Reading a Nanobody Interface on the TdcF Deaminase, One Replacement at a Time

The target is TdcF, a putative bacterial reactive intermediate deaminase: MNEKNNSEVSLIDTERAPAAPGPFSHAAEVADWVYTSGMGGLLPETGEVISDDVIEQTEQAIRNVEEILSAAGCGLTDVVKVTLYLTDMADYPRVNKVYEDAFSPHKPARTCVAVSALPVRERMKLDTVAYKAAR
The binder is a nanobody, a single antibody domain, and it begins as: QVQLQESGGGLVQAGGSLRLSCAASGSGVTFYRMGWYRQAPGKQRELVAVIVKKRIKYADSVKGRFTISRDNAKNTVYLQMDSLRPEDTAVYYCNAAGEGEFLERYWGQGTQVTVSS

Folding the sequences together gives this model.
Amino acid sequence: MNEKNNSEVSLIDTERAPAAPGPFSHAAEVADWVYTSGMGGLLPETGEVISDDVIEQTEQAIRNVEEILSAAGCGLTDVVKVTLYLTDMADYPRVNKVYEDAFSPHKPARTCVAVSALPVRERMKLDTVAYKAAR
Amino acid sequence: QVQLQESGGGLVQAGGSLRLSCAASGSGVTFYRMGWYRQAPGKQRELVAVIVKKRIKYADSVKGRFTISRDNAKNTVYLQMDSLRPEDTAVYYCNAAGEGEFLERYWGQGTQVTVSS
């Protein structure tokens, strides 16, 4: 039997991240590239926002992304691109400090924007693209 | 408009059982999450039990005594409450969240459960 074609898409889901509330997976993988869904500060077990505190939400959102990447066989240090969404740019310094602790020193490419709303009282969300280098 | 209607509350002696039901009506919304919260006088509303897709979570205070279930065909969630204690006395609220990335959550009006000693 033939091995899986590198151009095939593998869908990734894990019980360690909040269940997807719609018609999408936690991540898609193709040819060692991993594309995560956007993750906010939701608790894995309930899908509720961890708190109204944007710092706690950022910490939880990054944990959620890390769990999804782990299910794909990689981690935060494999991330090459992040898109960071805020509902209020005044939150940027506090969110950025939590982000810096998680993504330094490898410092992936990043876009950071403010949006008019996010679901479920989320004050921030992020998605990532990771590349699984041979190891 | 989505409406949630609870039923099954009432007065029961300690050690007894009640079964709560919550039926959702309105336009055909499929629910990602359905569950039960409760609020005793002077306390904050607290989670009792929730179903998120197929995952079930209970508050520690009710584990082993309460069972949550749902009937997707009827858009109904149930809470079987066994071995009831006076501490379970509260207004029980049904809560649901629609599928998709909806911001909106739906709440029922609540049903009183009173457990006498």

Both chains are numbered sequentially from their first residue, so nanobody positions may differ from antibody numbering schemes. The structures and the binding verdicts alike are computed, not measured.

The binder sits on a surface made almost entirely of target loops. One stretch runs from T14 to F24 and is rich in alanine and proline; another runs from L42 to E48 and carries the acidic E45 and E48; P119 and V120 lie at the edge. In the binder's first loop, Y32 covers the target's A19, A20 and P21, while R33 reaches T46 and E48. In the second loop, V52 rests on T46, R55 hydrogen-bonds to the backbone of T14, A17 and P44, and K57 pairs with E45. In the third loop, G100 makes a backbone hydrogen bond to P21, and E101 lies against F24 and P119. Each trial below alters the template, meaning the best design so far.

Trial 1 combines V52A/F102W/L103Y/R105Y. In the template, V52 packs against the target's T46, while F102, L103 and R105 only graze P119, V120 and E48. Comment attached to this set: it seems to hurt binding, by prediction, so the template stays. The model does not place the new side chains with confidence, so the contacts cannot explain the result, and no single replacement can be blamed.

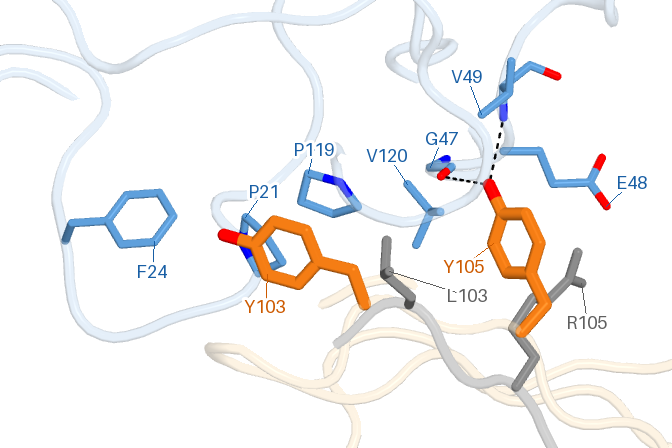
Binder replacements R105Y and L103Y near the target's E48, P119 and V120, with old side chains gray, new ones orange and target residues blue. The close-ups each come from a single predicted structure, whose polar contacts are dashed; only those that persist from model to model count as bonds in the text.

Trial 2 is R33L. The arginine hydrogen-bonds to the backbone of the target's T46 and forms a salt bridge with E48. Looking at R33L, the predicted verdict is unfavorable, and the template is kept. The position of L33 is uncertain, but leucine has no charge to pair with E48 and no side-chain hydrogen bond to offer T46, which probably accounts for the loss.

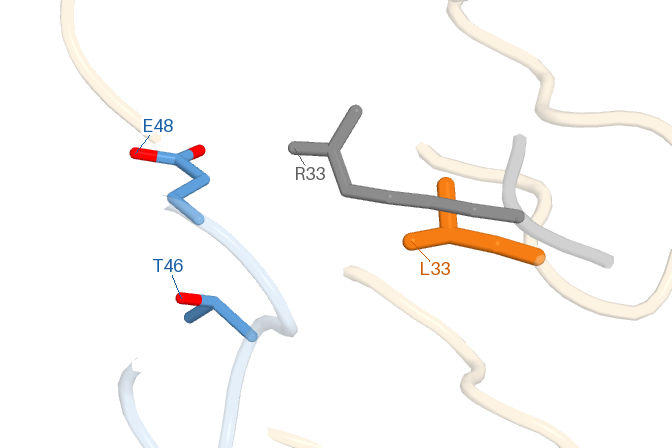
The binder replacement R33L beside the target's T46 and E48.

Trial 3 is L103M, in the third loop, where the leucine makes only slight contact with the target's V120. Against the template, L103M likely wins on binding, according to the prediction, and it becomes the new template. M103 now packs against both P21 and V120, and the binder's Y32 also reaches G47. Methionine's longer, unbranched side chain may be what lets it cover more of this apolar patch.

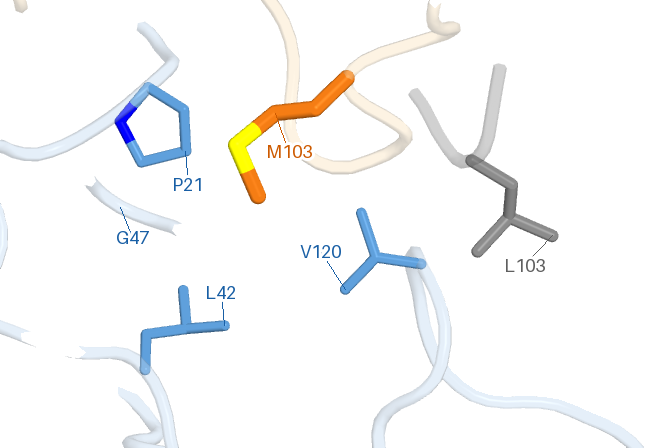
The binder replacement L103M near the target's P21 and V120, with the old binder laid onto the new pose.

Trial 4 is V52F. The valine, in the second loop, lies against the target's T46. Once V52F is made, the binder is predicted to grip the target much more loosely than the template does, so the change is dropped. The pose of F52 is not reliable. A plausible reading is that the large aromatic ring does not fit the space that valine fills.

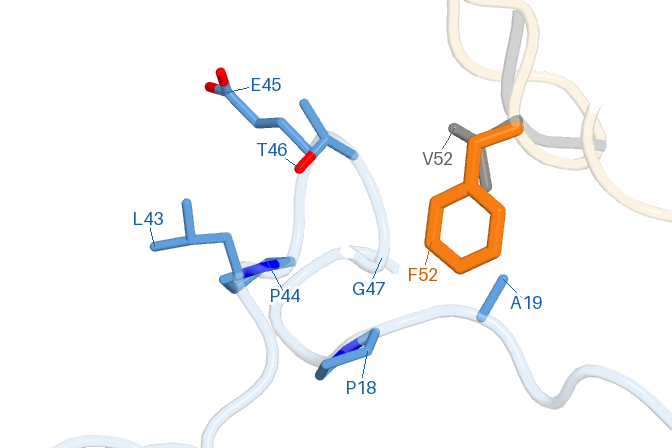
The binder replacement V52F near the target's P44, E45 and T46.

Trial 5 combines Y32H/V52L/R55K/M103I. In the template, Y32 hydrogen-bonds to the backbone of the target's A19 and packs against A19, A20, P21 and G47; V52 touches T46; R55 hydrogen-bonds to the backbone of T14, E15, A17 and P44; M103 covers P21 and V120. The predicted verdict on the set: a large loss, and the template stands. None of the four new side chains is placed with confidence. All four positions carry contacts, so the damage could come from any of them.

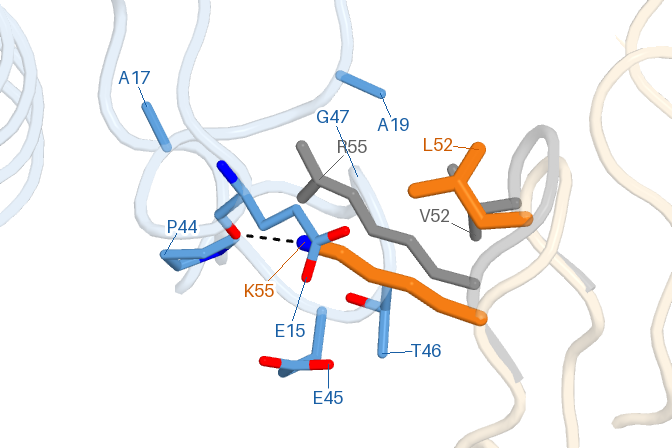
Binder replacements R55K and V52L near the target's E15, P44 and T46.

Trial 6 pairs K57Y/F102L. K57 packs against the target's E45, and F102 makes only slight contact with P119 and V120. Comment attached to K57Y/F102L: the pair seems to help binding, by prediction, and it is carried forward. Y57 now packs against T46, while L102 touches as little as F102 did. Elsewhere, the binder's Y37 gains packing on E48, L47 on T46 and M103 on L42, though Y32 loses its contacts with A19 and A20. The tyrosine's broad ring may suit T46, but the two replacements were not tested apart.

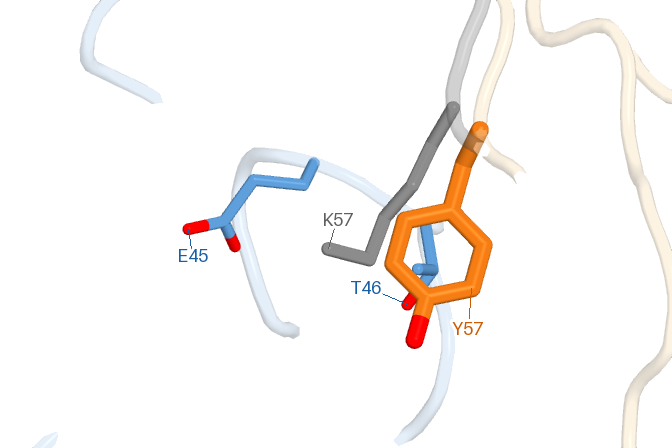
The binder replacement K57Y beside the target's E45 and T46.

Trial 7 is V50P, at the start of the second loop, where the valine packs against the target's T46. Looking at V50P, the predicted verdict is unfavorable, and the template remains. P50 hardly meets T46. Y32 regains its hold on A19 and Y57 adds E45, but Y37 loses its packing on E48, K53 on A19 and M103 on L42. Proline's rigid ring probably fills this spot less well than valine.

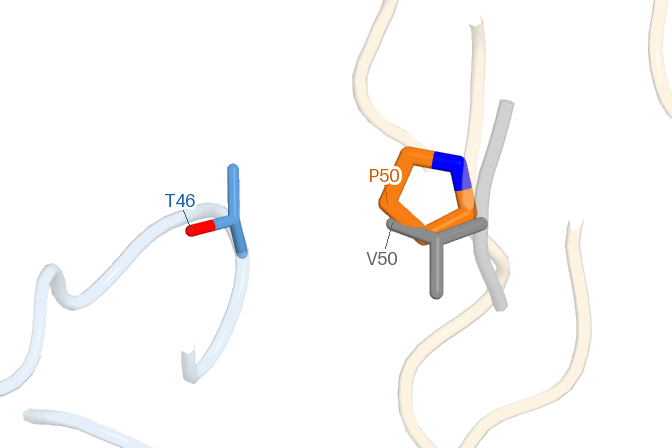
The binder replacement V50P beside the target's T46.

Trial 8 is G98L, in the third loop. The glycine has no steady contact with the target. Against the template, G98L likely loses on binding, by the model's estimate, and is not kept. L98 itself only brushes P21, yet its neighbors shift: L102 gains P21, M103 gains L118 and R105 gains V120, while E101 loses F24 and M103 loses P21 and L42. The bulkier side chain may disturb the loop, although the mixed contacts do not settle it.

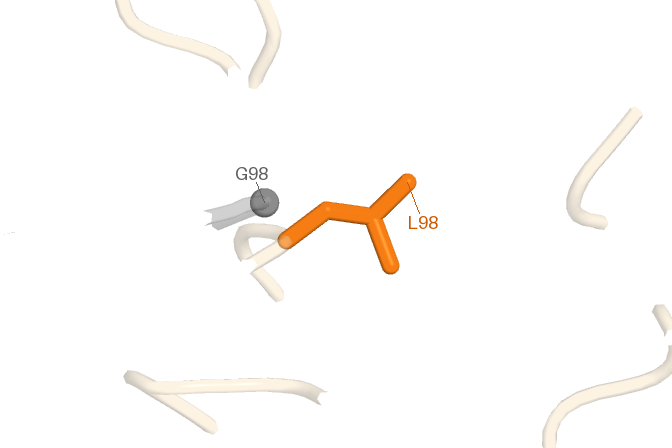
The binder replacement G98L, with no target residue close enough to be drawn.

Trial 9 combines A97V/E99D/G100T/R105E, all in the third loop. A97 has no steady contact with the target; E99 only brushes P21; G100 makes a backbone hydrogen bond with P21; R105 forms a salt bridge with E48. Once the four are made, the binder is predicted to grip the target more tightly than the template does, and they become part of the new template. D99 now hydrogen-bonds to the backbone of G22, and Y32 recovers its hydrogen bond to A19 and its packing on A19 and A20. T100 makes only slight contact, and V97 and E105 have none that is steady. The salt bridges from R33 and R105 to E48 are both gone, so the gain seems not to depend on them. Which replacement matters most is unresolved.

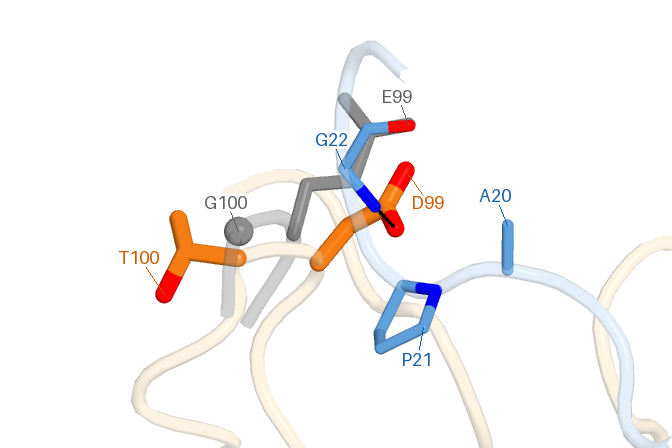
Binder replacements E99D and G100T near the target's A20, P21 and G22.

Trial 10 is Y32K. The tyrosine hydrogen-bonds to the backbone of the target's A19 and packs against A19, A20 and P21. The predicted verdict on Y32K: a large loss, so Y32 stays. K32 keeps the hydrogen bond to A19 and the contact with P21, but no longer packs on A19 or A20. Lysine has no aromatic ring to spread over these small residues, which likely matters more than the hydrogen bond it retains.

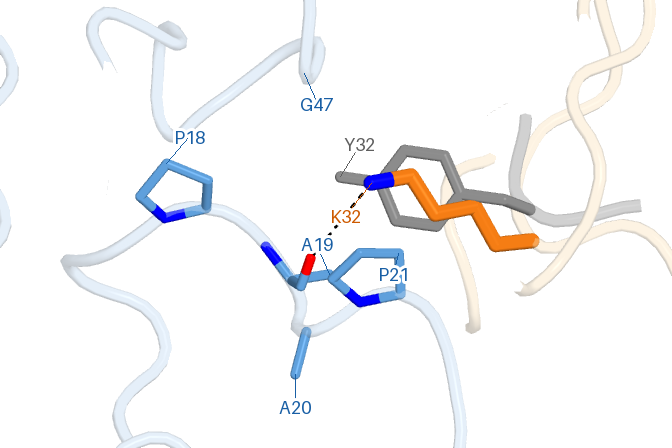
The binder replacement Y32K near the target's A19, A20 and P21.

Trial 11 is R33N. In the current template, R33 hydrogen-bonds to the backbone of the target's T46 and G47. Comment attached to R33N: it seems to hurt binding badly, by prediction, and the template is unchanged. N33 only just meets T46, and Y57 loses its packing on E45. Asparagine is polar, but probably too short to do arginine's work here.

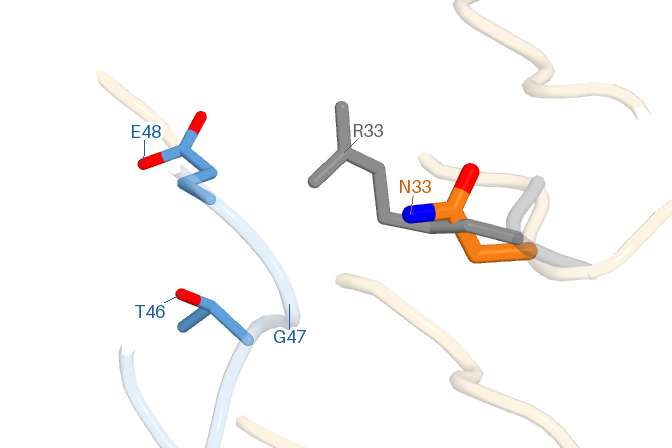
The binder replacement R33N near the target's T46, G47 and E48.

Trial 12 is G98L again, now on a template whose third loop has changed. G98 still has no steady contact with the target. Looking at G98L in this setting, the predicted verdict is neutral, and the template is left as it was. L98 makes no steady contact either; the one change is that Y32 also packs on G47. With so little altered at the interface, a near tie is unsurprising.

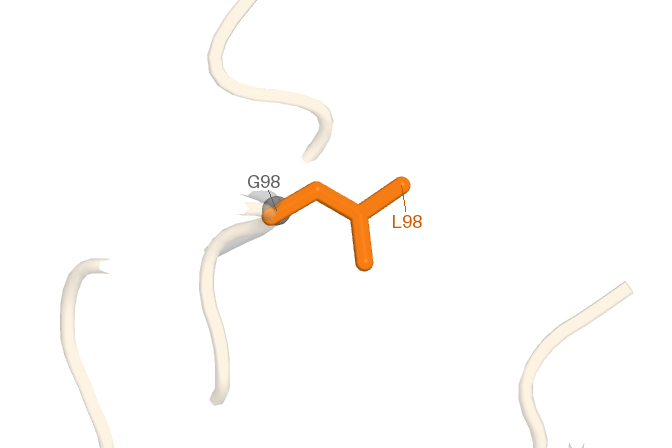
The binder replacement G98L in the later template, with no target residue close enough to be drawn.

Trial 13 is V52E, at the valine that packs against the target's T46. Against the template, V52E likely loses on binding, and the predicted drop is large, so V52 is retained. The model gives no trustworthy position for E52. The likely trouble is a negative charge placed where a small apolar side chain had been.

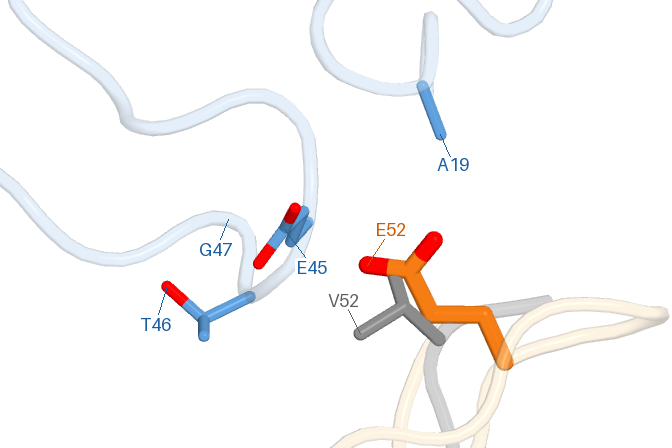
The binder replacement V52E near the target's A19, E45 and T46.

Trial 14 is Y32E, at the tyrosine that hydrogen-bonds to A19 and covers the target's A19, A20 and P21. Once Y32E is made, the binder is predicted to grip the target far more loosely than the template does, and the change is rejected. E32 cannot be placed reliably. Glutamate lacks the aromatic ring and adds a charge beside apolar residues, a probable cause.

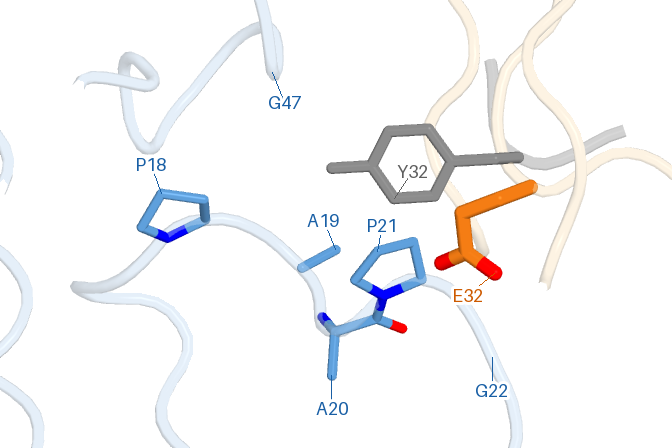
The binder replacement Y32E near the target's A19, A20 and P21.

Trial 15 pairs D99Y/M103F. D99 hydrogen-bonds to the backbone of the target's G22, and M103 packs against P21, L42 and V120. The predicted verdict on the pair: a large loss, and the template holds. Y99 packs against P21 and G22 without the hydrogen bond, and F103 touches P21 and P119 but not L42 or V120. Y32 also loses its contacts with A19 and A20. Two bulky rings may crowd this part of the loop, though the pair cannot be separated.

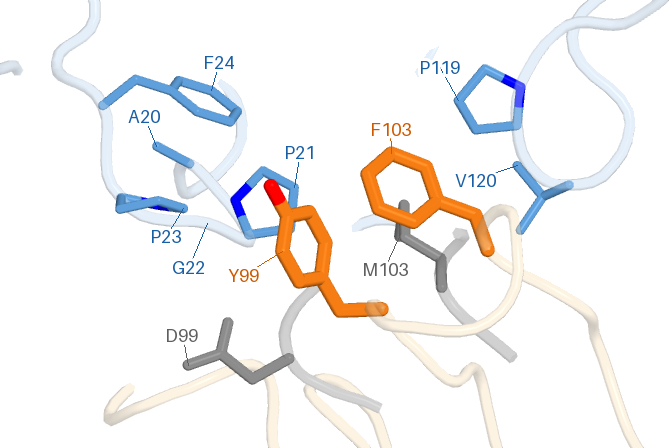
Binder replacements M103F and D99Y near the target's P21, G22 and P119.

The best design overall is the template from trial 9, which carries L103M, K57Y/F102L and A97V/E99D/G100T/R105E: QVQLQESGGGLVQAGGSLRLSCAASGSGVTFYRMGWYRQAPGKQRELVAVIVKKRIYYADSVKGRFTISRDNAKNTVYLQMDSLRPEDTAVYYCNAVGDTELMEEYWGQGTQVTVSS

It is predicted to bind far better than the starting design, with moderate confidence in its modelled interface.

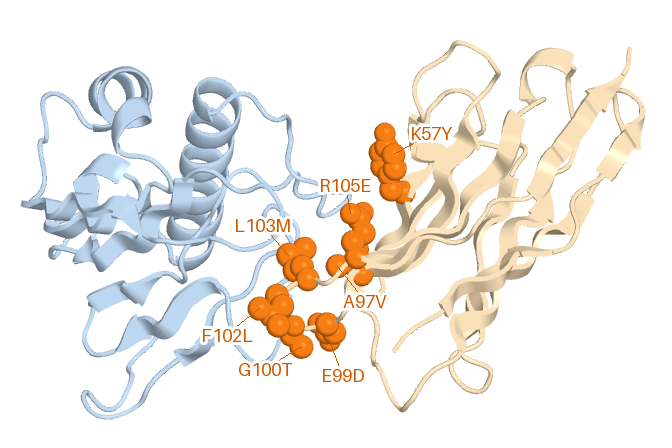
The whole final complex, target pale blue and binder pale orange, with the side chains that differ from the start shown as orange spheres.

What does this target seem to want from a binder? The predictions favor a tyrosine at 32, whose ring covers the target's A19, A20 and P21. Lysine and glutamate there are each predicted to be much worse, and histidine appears only within a losing set. They also favor arginine at 33, long enough to hydrogen-bond to the backbone of T46 and G47; leucine and asparagine both fall short.

Against T46, the predictions favor small, branched, apolar side chains: valine at 50 rather than proline, and valine at 52 rather than phenylalanine or glutamate. Alanine and leucine at 52 also sit in losing sets, but were never tested alone. Tyrosine at 57 looks suitable, though it arrived together with F102L. R55 makes many backbone hydrogen bonds and is worth keeping, with the caution that its only replacement, lysine, came in a group.

In the third loop, methionine at 103 is favored over leucine for the apolar patch around P21 and V120. Isoleucine, tyrosine and phenylalanine there appear only in losing sets. Aspartate at 99 offers a hydrogen bond to G22, but its share of the gain is unknown. Leucine at 98 brings no predicted benefit in either setting.

Finally, the acidic E45 and E48 invite positively charged partners, yet the design improves, by prediction, after K57 and R105 are replaced. Here, close packing and hydrogen bonds to the loop backbone seem to count for more than added salt bridges. What to avoid is a charge at 32 or 52, a bulky ring at 52, or a short side chain at 33.